# Design review: a nanobody against a BrnT family toxin

The target is a BrnT family toxin from Chloroflexota. Its site is built mostly from helices and loops, where acidic side chains lie among aromatic and aliphatic ones.

Target sequence: MEYKIINHCRCGQVNVYRFWWDEQNIEHIANHGVEPYEAELVIAHARLIRKAGRGKYVAYGQTDSGRYLMVVYAPKDRSRLRVVTARDMTLNEKRQFRN

Starting nanobody (VHH): EVQLVESGGGLVQPGGSLRLSCAASGRTYSPGYMAWYRQAPGKGRELVAGINYFGNTNYADSVKGRFTISRDNAKNTLYLQMNSLRPEDTAVYYCVAAYSLLFSRSGFDEGDFQYWGQGTLVTVSS

The predicted pose of the binder on its target:
Amino acid sequence: MEYKIINHCRCGQVNVYRFWWDEQNIEHIANHGVEPYEAELVIAHARLIRKAGRGKYVAYGQTDSGRYLMVVYAPKDRSRLRVVTARDMTLNEKRQFRN
Amino acid sequence: EVQLVESGGGLVQPGGSLRLSCAASGRTYSPGYMAWYRQAPGKGRELVAGINYFGNTNYADSVKGRFTISRDNAKNTLYLQMNSLRPEDTAVYYCVAAYSLLFSRSGFDEGDFQYWGQGTLVTVSS
Repeated sequence: MEYKIINHCRCGQVNVYRFWWDEQNIEHIANHGVEPYEAELVIAHARLIRKAGRGKYVAYGQTDSGRYLMVVYAPKDRSRLRVVTARDMTLNEKRQFRN
Repeated sequence: EVQLVESGGGLVQPGGSLRLSCAASGRTYSPGYMAWYRQAPGKGRELVAGINYFGNTNYADSVKGRFTISRDNAKNTLYLQMNSLRPEDTAVYYCVAAYSLLFSRSGFDEGDFQYWGQGTLVTVSS
């Protein structure tokens, strides 16, 4: 599976990738206190992305406010990504991320 | 439930100025993107200007240099400063919001916006 990497300046400019948001995935990440724009930001600027199996990926990164998140996403189609879940990193994940 | 309420419309002479405001109320997730659409009598809706959470803007060619979009993220309020108004700017102006930060370079589908205001009328006439 291939997807376009979001390339832009640090000004936050959006590229060709779109995210699929519906009430289900928005409410799911809201249960972890994560807003859609935070999840998008982490995916866009992820320093660490890992395959999670079953066509899913995990992005690790920080939001603009410095929050450490992990974001699970999958391709919806050739041009869109669906966020499956997002939450704060565990202590072990932070150690691995900072390493 | 989020509600978008527009204000600032009215009657203005050609060459004049108006400032539109749009306030979000109710349960809020911070919108990644907000925009103004307009619909002139007998025409379809068109995107006028949009702005993402970080301040990146997009303008229709017909309004570039005359209109300025801005937003206040702390208040979830969207603004449109309209200068050098022309009779062809006469329309109902709608505030819209989307969850996503993404600013499509190929154009927005109206279905990308989850929330639509009821509109505010701008009439440019002598």

All structures and binding effects here are inferred by computation, not observed. Numbering is sequential along each chain and follows no antibody scheme. Each step edits the best design so far, called the reference, and is compared with it.

## CDR1, CDR2 and the target's helices

Step 1 is Arg27His, in CDR1. In silico, the variant's affinity declines relative to the reference, here the starting design. Binder Arg27 only grazes target Glu27, and the variant cannot be placed reliably on the target. A shorter, mostly neutral histidine may lose some attraction to this acidic surface, though so faint a contact explains little. Arg27 stays.

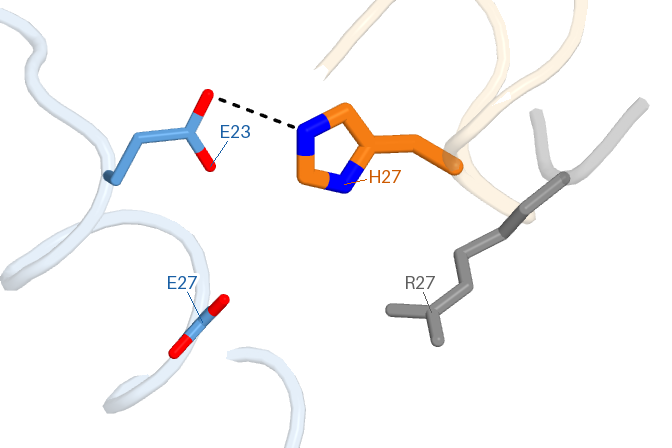
Arg27His near target Glu23 and Glu27, with the old side chain in gray, the new one in orange and target residues in blue. Dashes in these pictures mark polar contacts in a single prediction; the text goes by what most predictions agree on, which may be fewer bonds.

Step 2 combines Asn56Tyr in CDR2 with Leu101Phe in CDR3. If these edits are made, binding is likely to be poorer. Binder Asn56 has no lasting contact, whereas Leu101 rests against target Tyr37 and makes a backbone hydrogen bond to target Glu40. A rigid ring at 101 may disturb that fit, but the variant's placement is uncertain and neither edit is tested alone. Both are dropped.

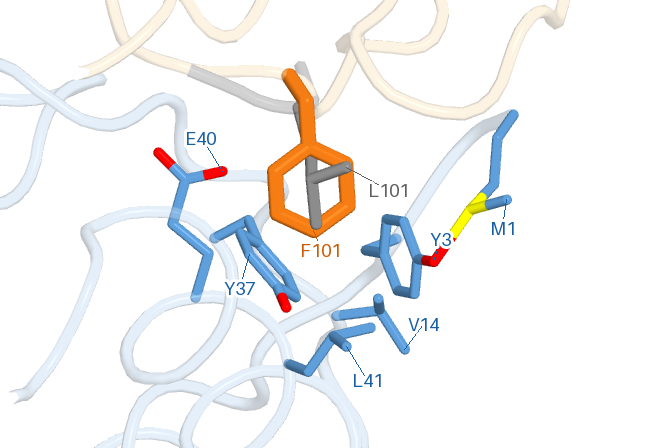
Leu101Phe among target residues including Tyr37, Glu40 and Leu41.

Step 3 pairs Tyr53Ser in CDR2 with Leu101Ile. The resulting complex is likely looser than with the reference. Both original residues lean on target Tyr37. Serine removes an aromatic face and isoleucine moves a branch next to the backbone, so either could weaken that packing. No dependable binding mode emerges, and neither edit is kept.

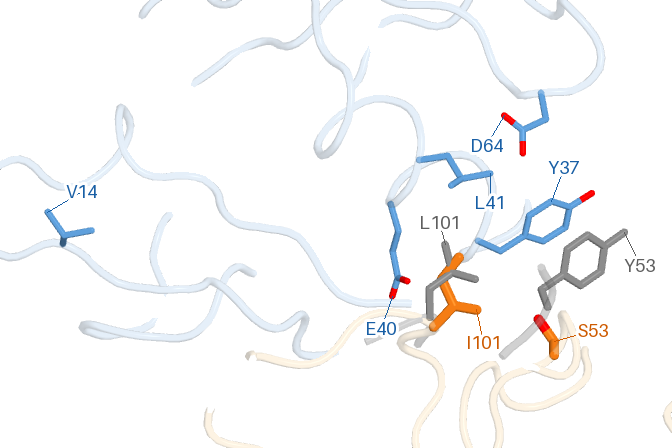
Tyr53Ser and Leu101Ile with target Val14, Tyr37, Glu40, Leu41 and Asp64.

## CDR3 and the target stretch from Glu35 to Glu40

With Tyr99Asn in step 4, binding is expected to decrease relative to the reference. Binder Tyr99, in CDR3, lies against a hydrophobic patch formed by target Trp21, Ile26 and Pro36. Small, polar asparagine probably cannot cover it, and the variant finds no clear position. Tyr99 stays.

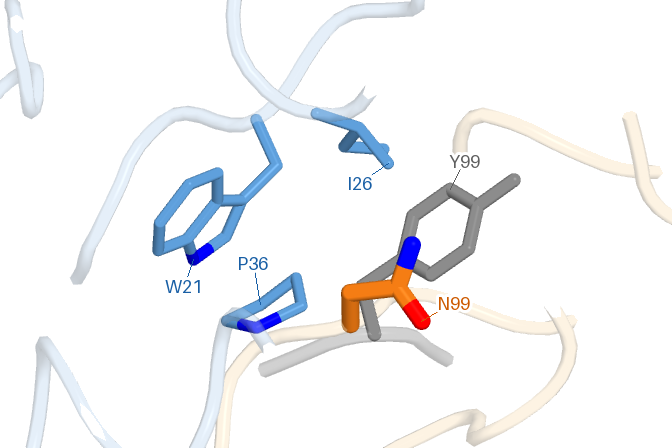
Tyr99Asn beside target Trp21, Ile26 and Pro36.

For Arg105Glu in step 5, predicted binding is lower. Binder Arg105, further along CDR3, only brushes target Val14, and the variant's contacts cannot be assigned. Reversing the charge near an acidic target might be unfavorable, but the contacts do not establish a cause. The edit is dropped.

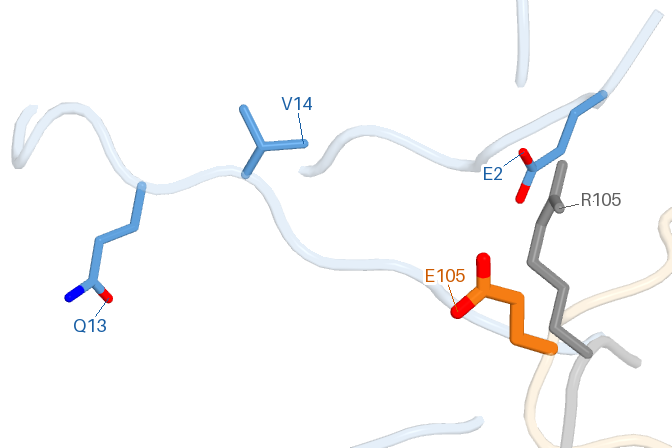
Arg105Glu near target Glu2, Gln13 and Val14.

Step 6 tries Arg105Met, and computed affinity declines against the reference. Methionine is long but uncharged, so an added negative charge cannot explain both losses at this position. With no trustworthy model of the variant and only arginine's slight touch on target Val14 to go on, the reason remains open. Arg105 stays.

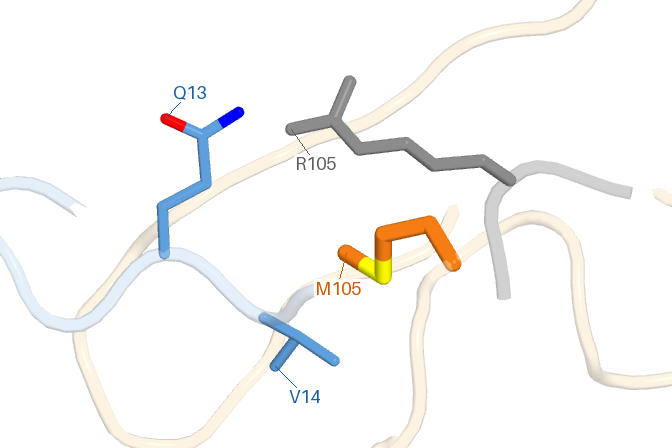
Arg105Met laid onto the reference pose, near target Gln13 and Val14.

Step 7 combines Ser30Asp in CDR1 with Leu102Gly in CDR3. With both made, binding is likely to be poorer. Binder Ser30 hydrogen-bonds to target Glu35 through backbone and side chain and sits against target Tyr37, while Leu102 hardly reaches target Glu40. Aspartate may repel Glu35, and glycine may make CDR3 too flexible. The variant has no settled geometry, the effects cannot be separated, and both edits are dropped.

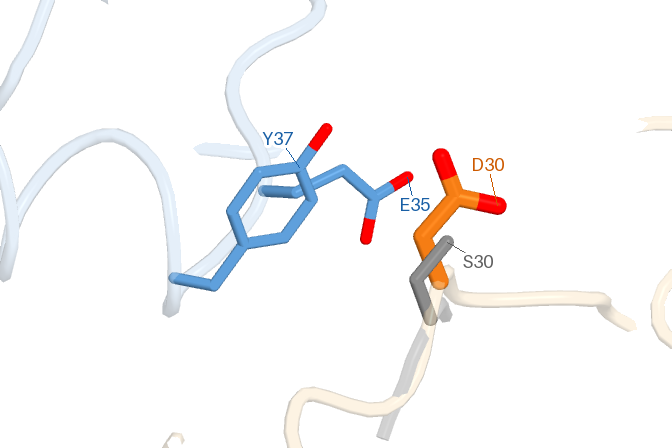
Ser30Asp beside target Glu35 and Tyr37.

In step 8, the complex bearing Ser100Met is likely far looser than with the reference. Binder Ser100, in CDR3, hydrogen-bonds to target Glu40. Methionine lacks the hydroxyl and needs more room, which plausibly explains why no convincing complex is modelled. Ser100 stays.

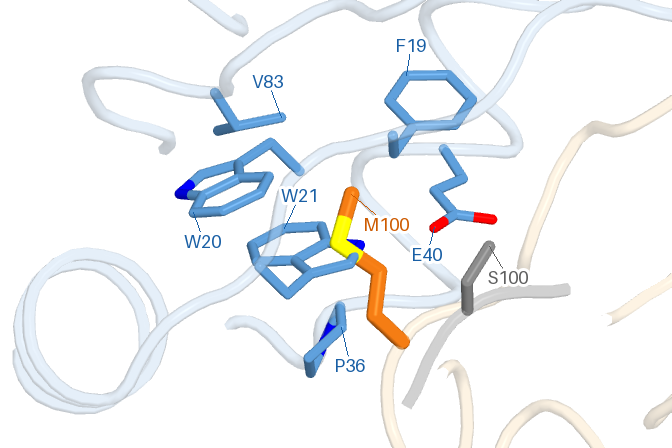
Ser100Met laid onto the reference pose, among target residues including Phe19, Trp21, Pro36 and Glu40.

With Arg105Trp in step 9, binding is expected to stay level with the reference. A glancing contact with target Val14 gives way to one with target Met1, and binder Glu1 comes near the like-charged target Glu23. Position 105 therefore seems not to require a positive charge, although the contacts do not show why tryptophan is tolerated when methionine is not. The reference keeps Arg105.

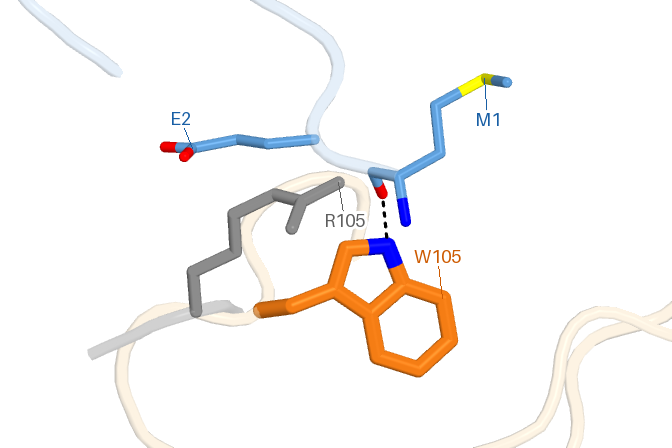
Arg105Trp near target Met1 and Glu2, with the old binder laid onto the new pose.

## Binder positions 30 and 113

For Ser30Ile with Phe113Leu in step 10, predicted binding is higher. Binder Ile30 gives up the side-chain hydrogen bond to target Glu35, keeps the backbone one, and packs against both Glu35 and Tyr37. In CDR3, Phe113 has no consistent contact, but Leu113 meets target Trp21 and Asp22. The binder also shifts, bringing its Leu101 against target Leu41. Broader nonpolar packing probably drives the gain, though this step cannot divide the credit. Both edits enter the new reference.

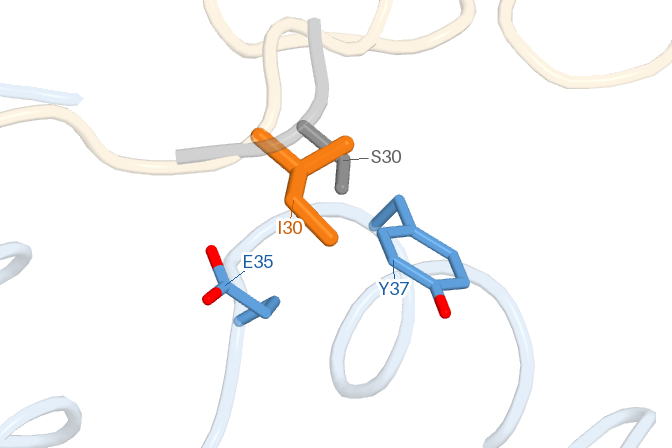
Ser30Ile beside target Glu35 and Tyr37.

Step 11 makes Phe103Tyr and Leu113Asp, both in CDR3. In silico, affinity falls far below that of the reference. Binder Phe103 only skims target Met1 and Glu2, while Leu113 lies on target Trp21 and Asp22. Aspartate at 113 would remove nonpolar surface and set one acid beside another. That is a plausible cause, but the variant cannot be positioned with confidence and the new hydroxyl at 103 may contribute. Neither edit is kept.

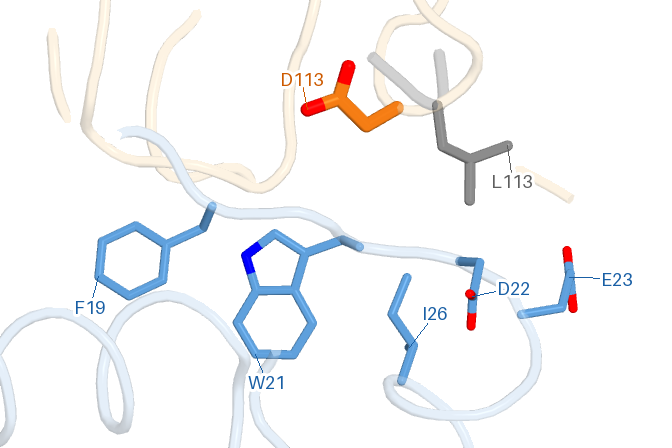
Leu113Asp with target Phe19, Trp21, Asp22, Glu23 and Ile26.

If Ile30Ser is made, as in step 12, binding is likely to be much poorer. This reversion keeps binder Leu113 and so isolates position 30. Without isoleucine against target Glu35 and Tyr37, no reliable arrangement is found. Its packing appears to be worth more than serine's hydrogen bond, at least alongside Leu113. Ile30 stays.

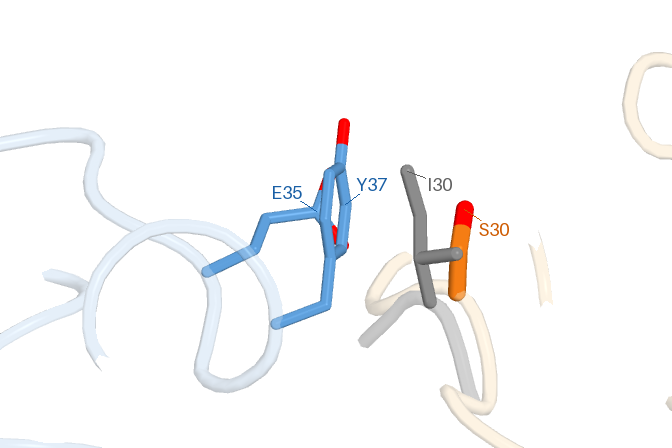
Ile30Ser beside target Glu35 and Tyr37.

## Along the CDR3 loop

In step 13, the complex carrying Ser100Phe is likely far looser than with the reference. Phenylalanine cannot replace serine's hydrogen bond to target Glu40, and the variant's placement is unresolved. As with methionine, the cost could come from the lost hydroxyl, the added bulk or both. The edit is dropped.

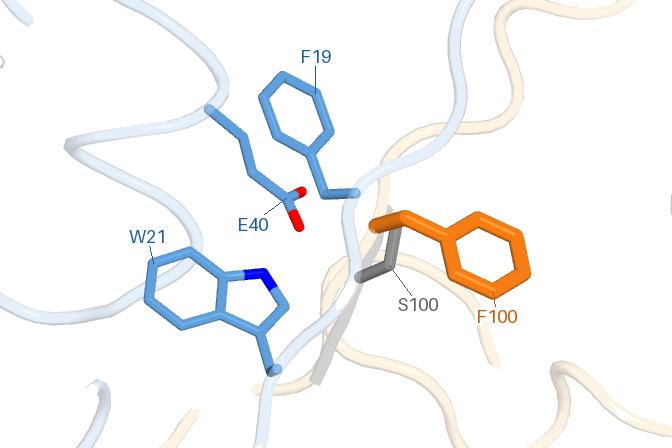
Ser100Phe with target Phe19, Trp21 and Glu40.

Once Ser104Asp and Phe108Tyr are introduced in step 14, binding is expected to decrease relative to the reference. Binder Ser104 just reaches target Glu2, Asp104 holds no steady contact, and neither ring at 108 engages the target. Elsewhere, binder Leu102 loses its packing against target Arg18, which suggests an indirect change in loop shape from either edit. Both are dropped.

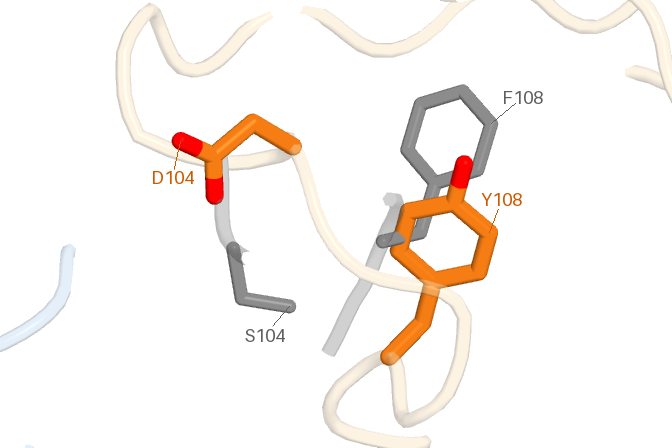
Ser104Asp and Phe108Tyr, with the old binder laid onto the new pose and no target residue close enough to draw.

For Asp109Trp in step 15, modelled binding is higher. Binder Asp109 both packs against target Arg18 and forms a salt bridge with it, whereas Trp109 keeps only the packing. A broad indole ring suits arginine's flat, charged end, so a cation–π interaction or greater burial may outweigh the lost bridge. Binder Asp112 still offers Arg18 a charged partner. Trp109 joins the reference.

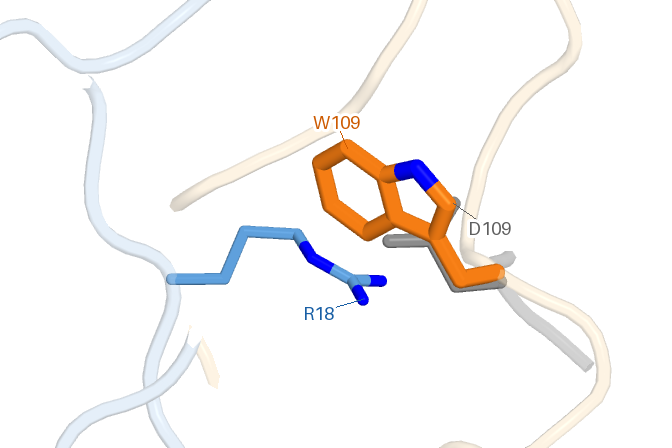
Asp109Trp beside target Arg18.

Step 16 is Tyr99Arg, and computed affinity drops steeply relative to the reference. Arginine would bring a charge to target Trp21, Ile26 and Pro36, where the tyrosine ring lies, and the variant yields no credible pose. Together with the asparagine result, this suggests that the patch prefers an aromatic surface to a polar side chain, short or long. Tyr99 stays.

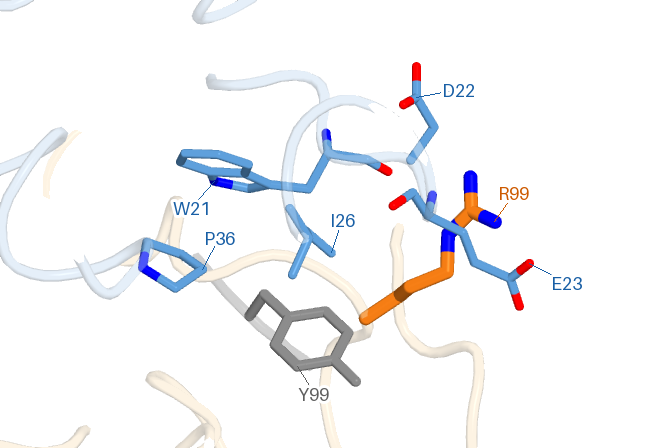
Tyr99Arg laid onto the reference pose, with target Trp21, Asp22, Glu23, Ile26 and Pro36.

## The whole interface

The best design carries Ser30Ile, Asp109Trp and Phe113Leu. It is predicted to bind far better than the starting nanobody, with moderate confidence in the modelled interface.

Final sequence: EVQLVESGGGLVQPGGSLRLSCAASGRTYIPGYMAWYRQAPGKGRELVAGINYFGNTNYADSVKGRFTISRDNAKNTLYLQMNSLRPEDTAVYYCVAAYSLLFSRSGFWEGDLQYWGQGTLVTVSS

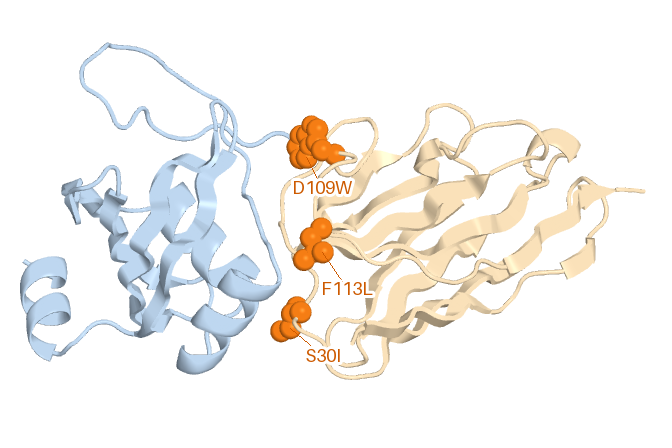
The final complex, with the target in pale blue, the binder in pale orange and side chains that differ from the start as orange spheres.

The predictions favor nonpolar packing around a few polar anchors. Binder position 30 does best with isoleucine against target Glu35 and Tyr37, and position 99 with its aromatic ring on target Trp21, Ile26 and Pro36. Target Glu40 is held by the binder's small Ser100 and the backbone of Leu101, whose side chain joins binder Tyr53 and Phe54 around target Tyr37. At target Arg18, the favored arrangement is binder Trp109 alongside the Asp112 salt bridge. Binder Leu113 appears to suit target Trp21 and Asp22, though its own contribution is never isolated.

The predictions disfavor bulk at binder position 100, asparagine or arginine at 99, and a return to serine at 30. Every variant that adds an acid, at 30, 104, 105 or 113, is predicted to bind more weakly, although only the one at 105 is tested alone. Lightly engaged residues such as binder Arg27 and Arg105 also call for care, since replacing them can cost predicted affinity.